Designing a minibinder against a bacterial DUF4298 protein

The target is a bacterial protein containing a DUF4298 domain, and the sequence used here may cover only one domain of it. Its site is mostly helical, with a few loop residues, and mixes aromatic and other nonpolar side chains with acidic and basic ones. All structures and binding effects described here are computed, with none measured.

Target sequence: MEQIERIRHMEELLDETEKVVQDLSVAIERYEKIKDKINELVSYYESPLWMEDYRDDEKGKLPKNLKRGVLSEDAVYNLLSELKNIEDKIGII

Starting binder, 91 residues: MSRRERYNEAVNEHAAEREHLKRIRRELFEALDALDAEREVLRAEGSEEAEEGLEALDELEAVLTERYAREARESRQRLYELDREIRRASQ

The predicted pose of the binder on its target:
């Protein structure tokens, strides 16, 4: 009885561990596949073009129905900061 | 320096850097608004001399915007480094 309970518990831990390892593997593959697009976004955010677009948005020159979260100063900054934190935790940077 | 002292210093530096970034952006926008106002005057004039003035303003705007982009990039890099320091000191 005690042995069986121990084995059941350890099998559950194995299953949970396997799921987490698989999820991490998939997430890393997705990150690697999108890395160039992330770099393109960063390049835009750091460019004069982003500031030109940001200023036009503030002046009301852009269509009201245009989805433009990329022009939010804090949202892009916060996303990149979170990305750098994740990269640091897993040793990418 | 203690962990608490490093944390407090990094937080204070982060806040100061964010205020610096806001300040240089505001200064750029004020300068660009002044250039836009001058463009309106030159366009109303319509002379060949006014056209040369418009070209000079375009060149000045490009210089100002490139300078701001570089300074903002450097400021954000310092902010990212301070974010990291704050996280490490909070652990």
């Amino acid at each position: 009885m005690e042995q069986i309970e121990r084995i059941r518990h350890m099998e559950e831990l194995l299953d949970e561990t396997e799921k987490v390892v698989q999820d991490l593997s998939v997430a890393i593959e997705r990150y690697e596949k999108i890395k160039d697009k992330i770099n393109e976004l960063v390049s835009y955010y750091e460019s004069p073009l982003w500031m030109e677009d940001y200023r036009d948005d503030e002046k009301g020159k852009l269509p009201k129905n245009l989805k433009r979260g990329v022009l939010s100063e804090d949202a892009v900054y916060n996303l990149l900061s979170e990305l750098k934190n994740i990269e640091d935790k897993i040793g990418i940077i | 320096m203690s962990r608490r002292e490093r944390y407090n210093e990094a937080v204070n530096e982060h806040a100061a850097e964010r205020e610096h970034l806001k300040r240089i952006r505001r200064e750029l926008f004020e300068a660009l608004d002044a250039l836009d106002a001058e463009r309106e005057v030159l366009r109303a004039e319509g002379s060949e001399e006014a056209e040369e003035g418009l070209e000079a303003l375009d060149e000045l705007e490009a210089v100002l915007t490139e300078r701001y982009a570089r300074e903002a990039r450097e400021s954000r890099q310092r902010l990212y480094e301070l974010d990291r320091e704050i996280r490490r000191a909070s652990q």

The binder meets the site with two helices. Helix 1 mainly faces the target's M51, Y54, R55, K59, E73 and D74, while helix 2 runs past the target's Y45, E46 and P48 and along the stretch from Y77 to N85. Each step makes substitutions in the working design, meaning the best binder so far, and is compared with it.

R76F is predicted to weaken binding. The binder's R76, on helix 2, lies against the target's Y45, and phenylalanine keeps that contact while also reaching E46. Helix 1 gains some contacts, but on helix 2 the binder's E66, R73 and Y80 lose theirs with the target's P48, E46 and S81, respectively. The rigid ring may disturb how this helix sits, and R76 stays.

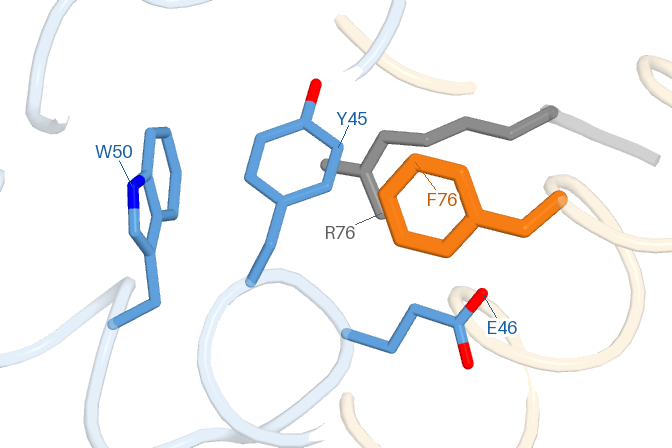
R76F near the target's Y45, E46 and W50, with the old side chain in gray, the new one in orange and target residues in blue. Here and below, any dashes link polar atoms that lie close in one sampled model; the text follows the consensus of the predictions, so the two can differ.

For L79F, the predicted binding verdict is strongly unfavorable. The binder's L79, on helix 2, rests against the target's Y77. With phenylalanine there, the complex cannot be modelled reliably, so no new contacts can be read. A broad, stiff ring may not fit the space beside the tyrosine. Leucine is retained.

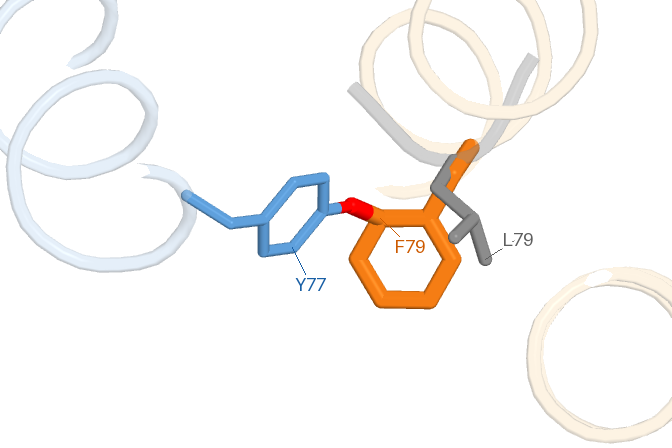
L79F beside the target's Y77.

With L21Y, the binder is expected to bind the target far less avidly. L21, on helix 1, only grazes the target's E73, and the tyrosine variant has no dependable bound structure. So light a contact does not explain so large a loss, though crowding by the bigger side chain is possible. The substitution is dropped.

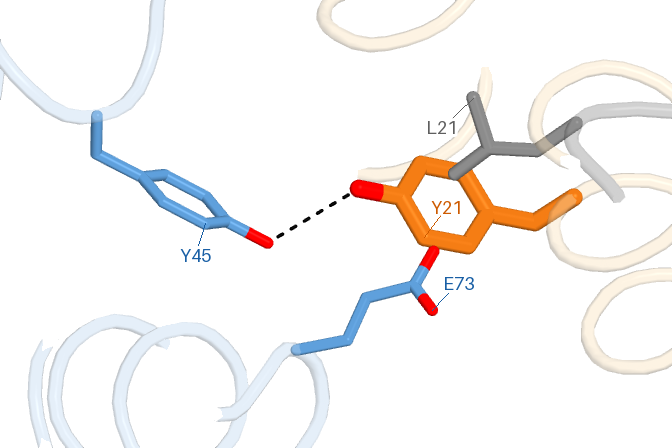
L21Y with the target's Y45 and E73.

After D83E, the binder is predicted to hold on about as tightly as the working design does. The binder's D83, on helix 2, hydrogen bonds to the target's Y77 and S81, and the longer glutamate does the same. Other contacts trade off: for instance, the binder's R87 exchanges a hydrogen bond to the target's S81 for a salt bridge with D88. Either acid seems to serve, and D83 stays.

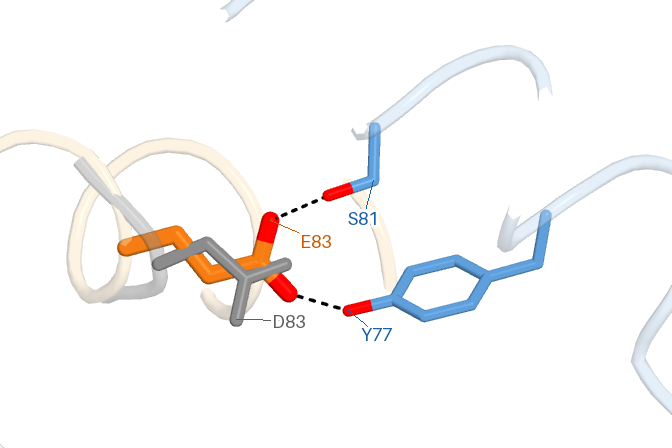
D83E with the target's Y77 and S81.

D33E and D83N together weaken predicted binding. The binder's D33, on helix 1, forms salt bridges with the target's R55 and K59, and glutamate keeps the charge but changes its reach. Asparagine removes the charge from position 83, which may make it a poorer hydrogen bond acceptor for the target's Y77 and S81. The modelled placement is uncertain and neither substitution can be singled out. Both are discarded.

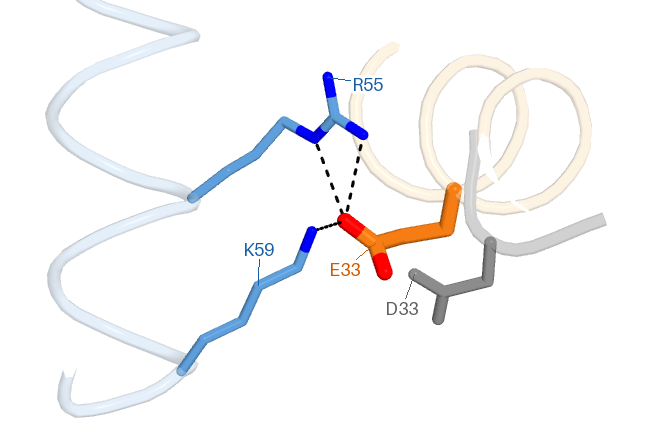
D33E facing the target's R55 and K59.

Looking at R87F, the computed verdict is favorable. The binder's R87, near the end of helix 2, hydrogen bonds to the target's S81 and lies against N85. Phenylalanine gives up the hydrogen bond and keeps the contact with N85. A flat nonpolar ring plausibly covers this surface better than a flexible charged chain, and it avoids placing a positive charge near the target's K84 and K89. R87F enters the working design.

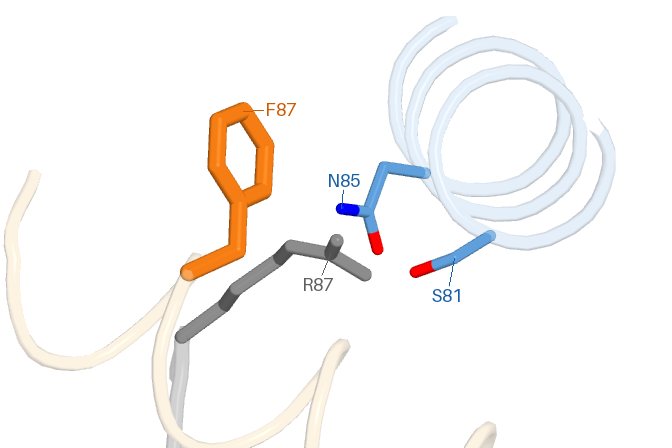
R87F with the target's S81 and N85.

With E66Y, the model suggests the binder binds much as before. E66, on helix 2, sits against the target's P48, whereas tyrosine only brushes it. Aromatic rings often stack well on proline, but this one appears poorly placed to do so. E66 is kept.

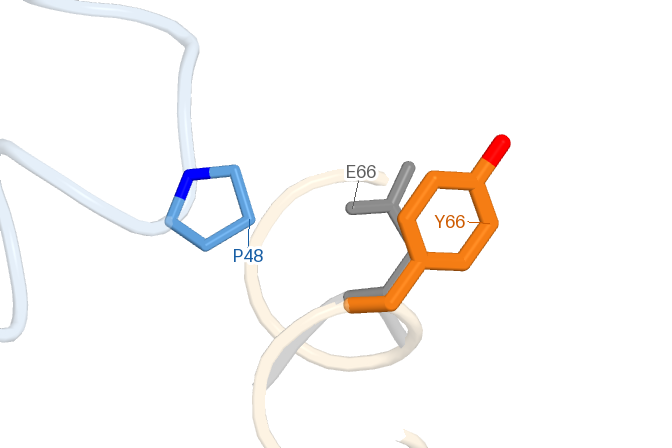
E66Y beside the target's P48.

After R73Q, the computed grip on the target is about as tight as the working design's. The binder's R73, on helix 2, lies along the target's E46. Glutamine keeps that contact and adds a hydrogen bond to E46, which perhaps just offsets the loss of a positive charge near the acid. The substitution is not carried forward.

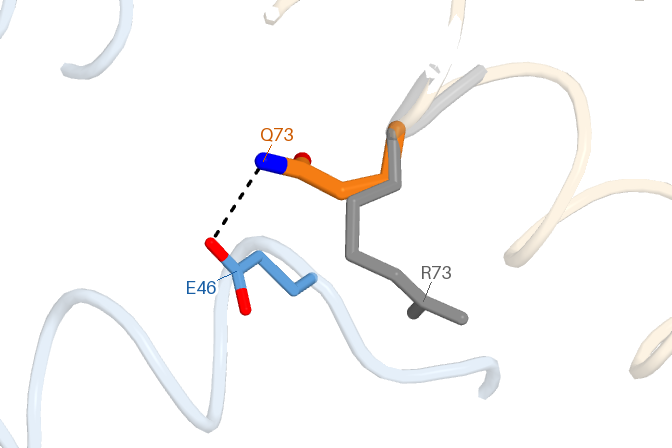
R73Q beside the target's E46.

D83E combined with R88D is predicted to weaken binding sharply. In the working design, the binder's D83 hydrogen bonds to the target's Y77 and S81, and its R88, at the end of helix 2, forms a salt bridge with the target's D88. The variant gives no trustworthy complex. Since D83E alone was neutral in an earlier design, suspicion falls on R88D, which would set one aspartate against another, although it is not tested alone. Neither is kept.

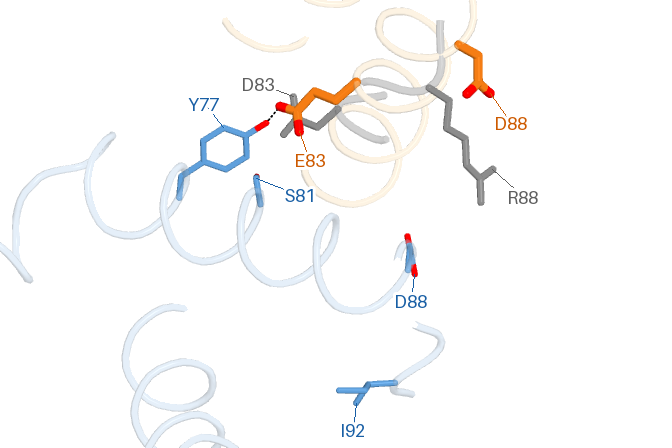
D83E and R88D with the target's Y77, S81, D88 and I92.

For L32K, the predicted verdict is unfavorable. The binder's L32, on helix 1, leans on the target's R55. Lysine keeps that contact and gains a salt bridge with the target's E52, but the binder's E61 also ends up close to E52, a pairing of like charges. That repulsion, along with a new positive charge next to R55, probably outweighs the salt bridge. L32 remains.

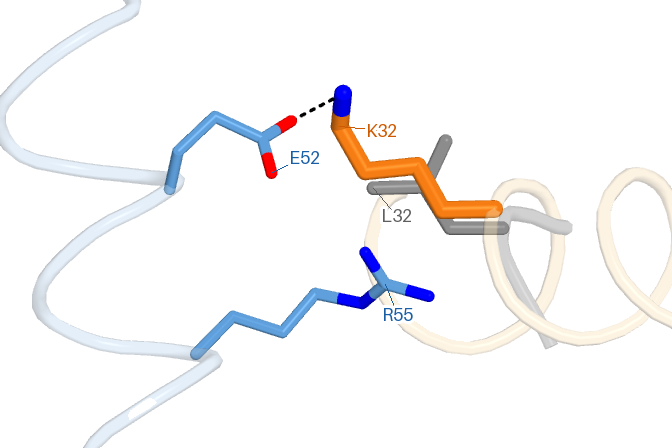
L32K with the target's E52 and R55.

With R25Q, the binder is expected to bind about as avidly as before. R25, on helix 1, touches the target's M51, hydrogen bonds to Y54 and forms a salt bridge with E73. Glutamine keeps only the M51 contact. The polar links therefore seem to add little net benefit, perhaps because water competes for them. R25 stays.

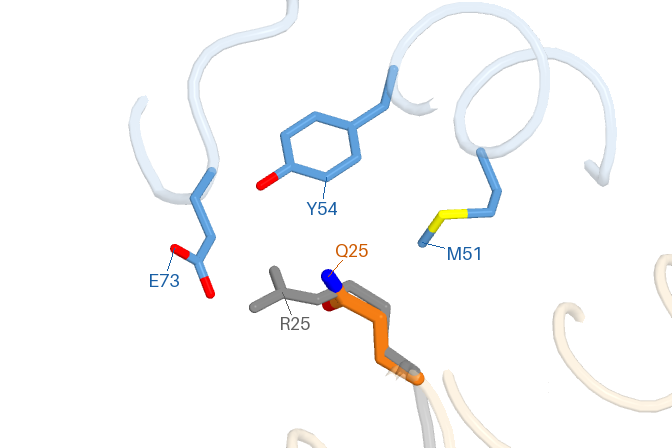
R25Q with the target's M51, Y54 and E73.

After R88Q, the binder is predicted to hold on more loosely than the working design does. The salt bridge from the binder's R88 to the target's D88 gives way to a glancing contact. Together with the heavier loss in the variant containing R88D, this suggests that the position needs its positive charge. Arginine is retained.

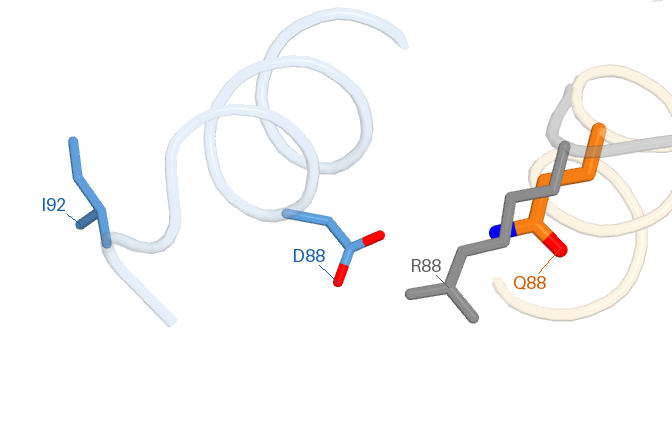
R88Q with the target's D88 and I92.

R73K improves predicted binding. Like arginine, lysine lies along the target's E46, but it also forms a salt bridge with it. Arginine has the same charge without making that bridge, and glutamine's hydrogen bond brought no gain, so the benefit probably comes from a charge placed at the right distance. K73 joins the working design.

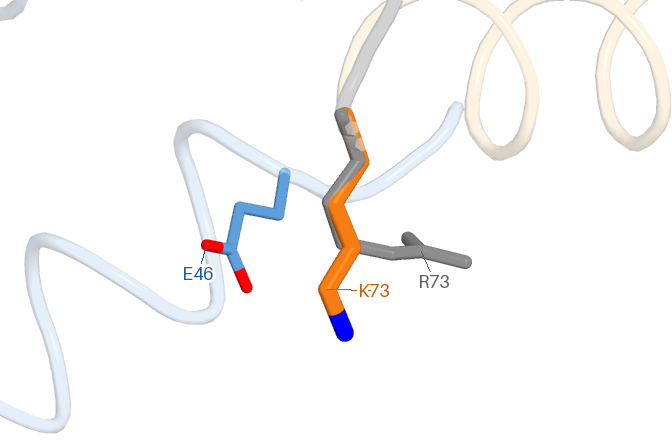
R73K beside the target's E46.

Looking at E61S, the computed verdict is favorable. Neither glutamate nor serine at this helix 2 position touches the target consistently, and the only contact change is a lost backbone hydrogen bond between the binder's L32 and the target's R55. The contacts do not explain the gain. One possibility is relief of repulsion from the target's E52, which E61 approached in the L32K variant. S61 is carried forward.

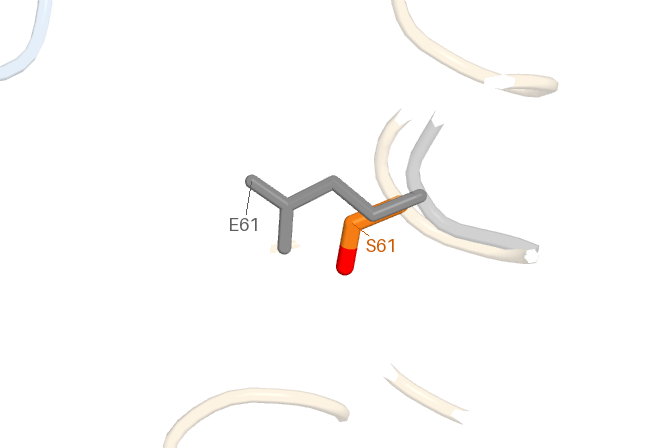
E61S, with no target residue close enough to be drawn.

With A34P, the binder is modelled as binding much as it did. Position 34, on helix 1, has no lasting target contact with either residue. The binder's neighboring D33 loses its salt bridge to the target's K59, while its F87 gains contact with the target's K89. Proline tends to distort helices and brings no advantage here, so A34 stays.

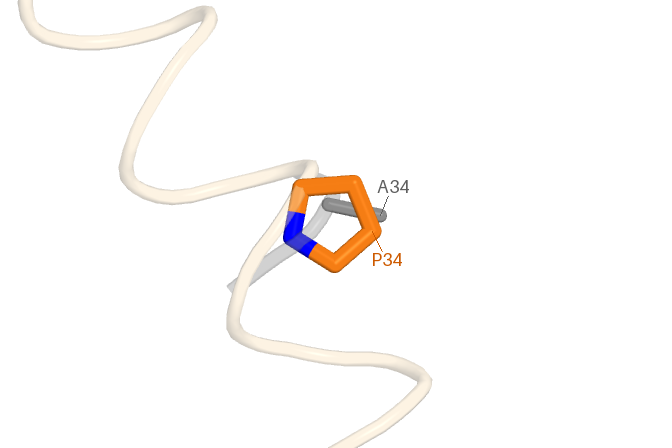
A34P, with no target residue near enough to show.

After F29Y and Y80R, the predicted hold on the target is far looser than the working design's. The binder's F29, on helix 1, nestles among the target's M51, Y54 and R55, and its Y80, on helix 2, covers the target's Y77, L80, S81 and K84. No reliable bound arrangement emerges for the variant. An added hydroxyl may be hard to accommodate at 29, and arginine at 80 replaces a ring with a positive charge beside the target's K84. Either or both could be responsible, and both are rejected.

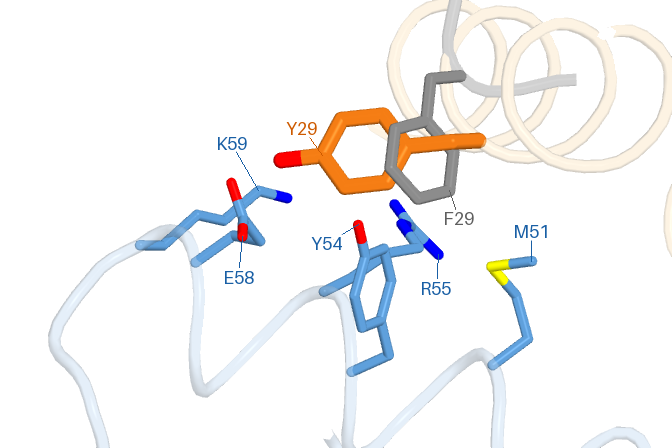
F29Y with the target's M51, Y54, R55, E58 and K59.

L79M and R84L together improve predicted binding. Methionine keeps leucine's contact with the target's Y77 and adds a backbone hydrogen bond to it, and its flexible chain may fit where phenylalanine apparently did not. Further along helix 2, the binder's R84 touched the target's D88 without a salt bridge, whereas leucine lies against both N85 and D88. The binder's R76 also gains contact with the target's Y77, and its F87 with K89. Closer packing along the helix is a plausible cause, but the credit cannot be divided. Both are kept.

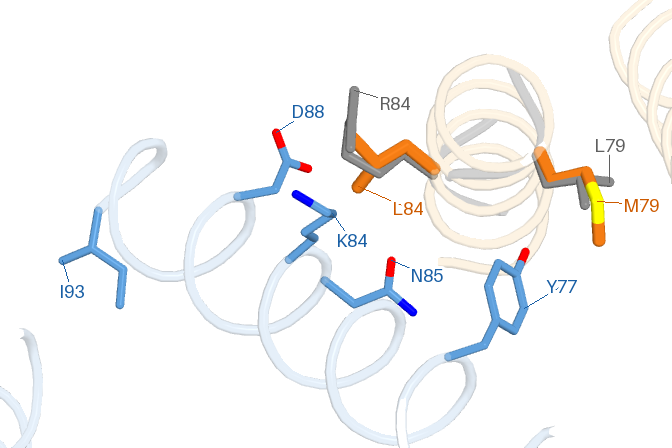
R84L and L79M with the target's Y77, K84, N85, D88 and I93.

The best design overall carries E61S, R73K, L79M, R84L and R87F. It is predicted to bind far better than the starting design, and its interface is modelled with confidence.

Final sequence: MSRRERYNEAVNEHAAEREHLKRIRRELFEALDALDAEREVLRAEGSEEAEEGLEALDELSAVLTERYAREAKESRQRMYELDLEIFRASQ

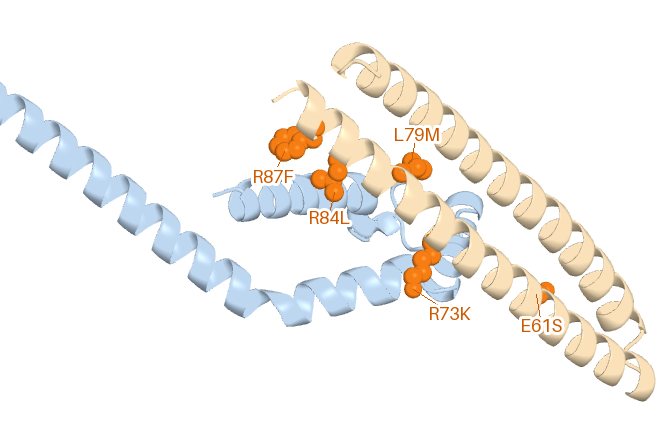
The whole final complex, with the target in pale blue, the binder in pale orange and the side chains that differ from the start as orange spheres.

Against this target, the predictions favor nonpolar packing along helix 2, supported by well-placed charges. Around the target's Y77, the preferred binder has a non-aromatic hydrophobic residue at 79, tyrosine at 80 and an acid at 83. Phenylalanine at 87 suits the target's N85 and K89, and leucine at 84 is favored at least in combination with M79. Lysine at 73 pairs with the target's E46, arginine at 88 pairs with its D88, and arginine at 76 lies against its Y45. On helix 1, the favored design keeps F29 and L32 on the target's M51, Y54 and R55 patch, with aspartates at 33 and 36 facing its R55 and K59, though F29 and D33 were changed only in pairs and D36 was never varied. Serine is preferred to glutamate at 61, while positions 25 and 66 tolerate the changes tried.

The predictions argue against the aromatic substitutions tried at 21, 76 and 79, lysine at 32, loss of the positive charge at 88, and the pairs D33E with D83N and F29Y with Y80R. They also suggest that an added hydrogen bond or salt bridge does not guarantee a gain, and that the charges surrounding it need as much attention as the bond itself.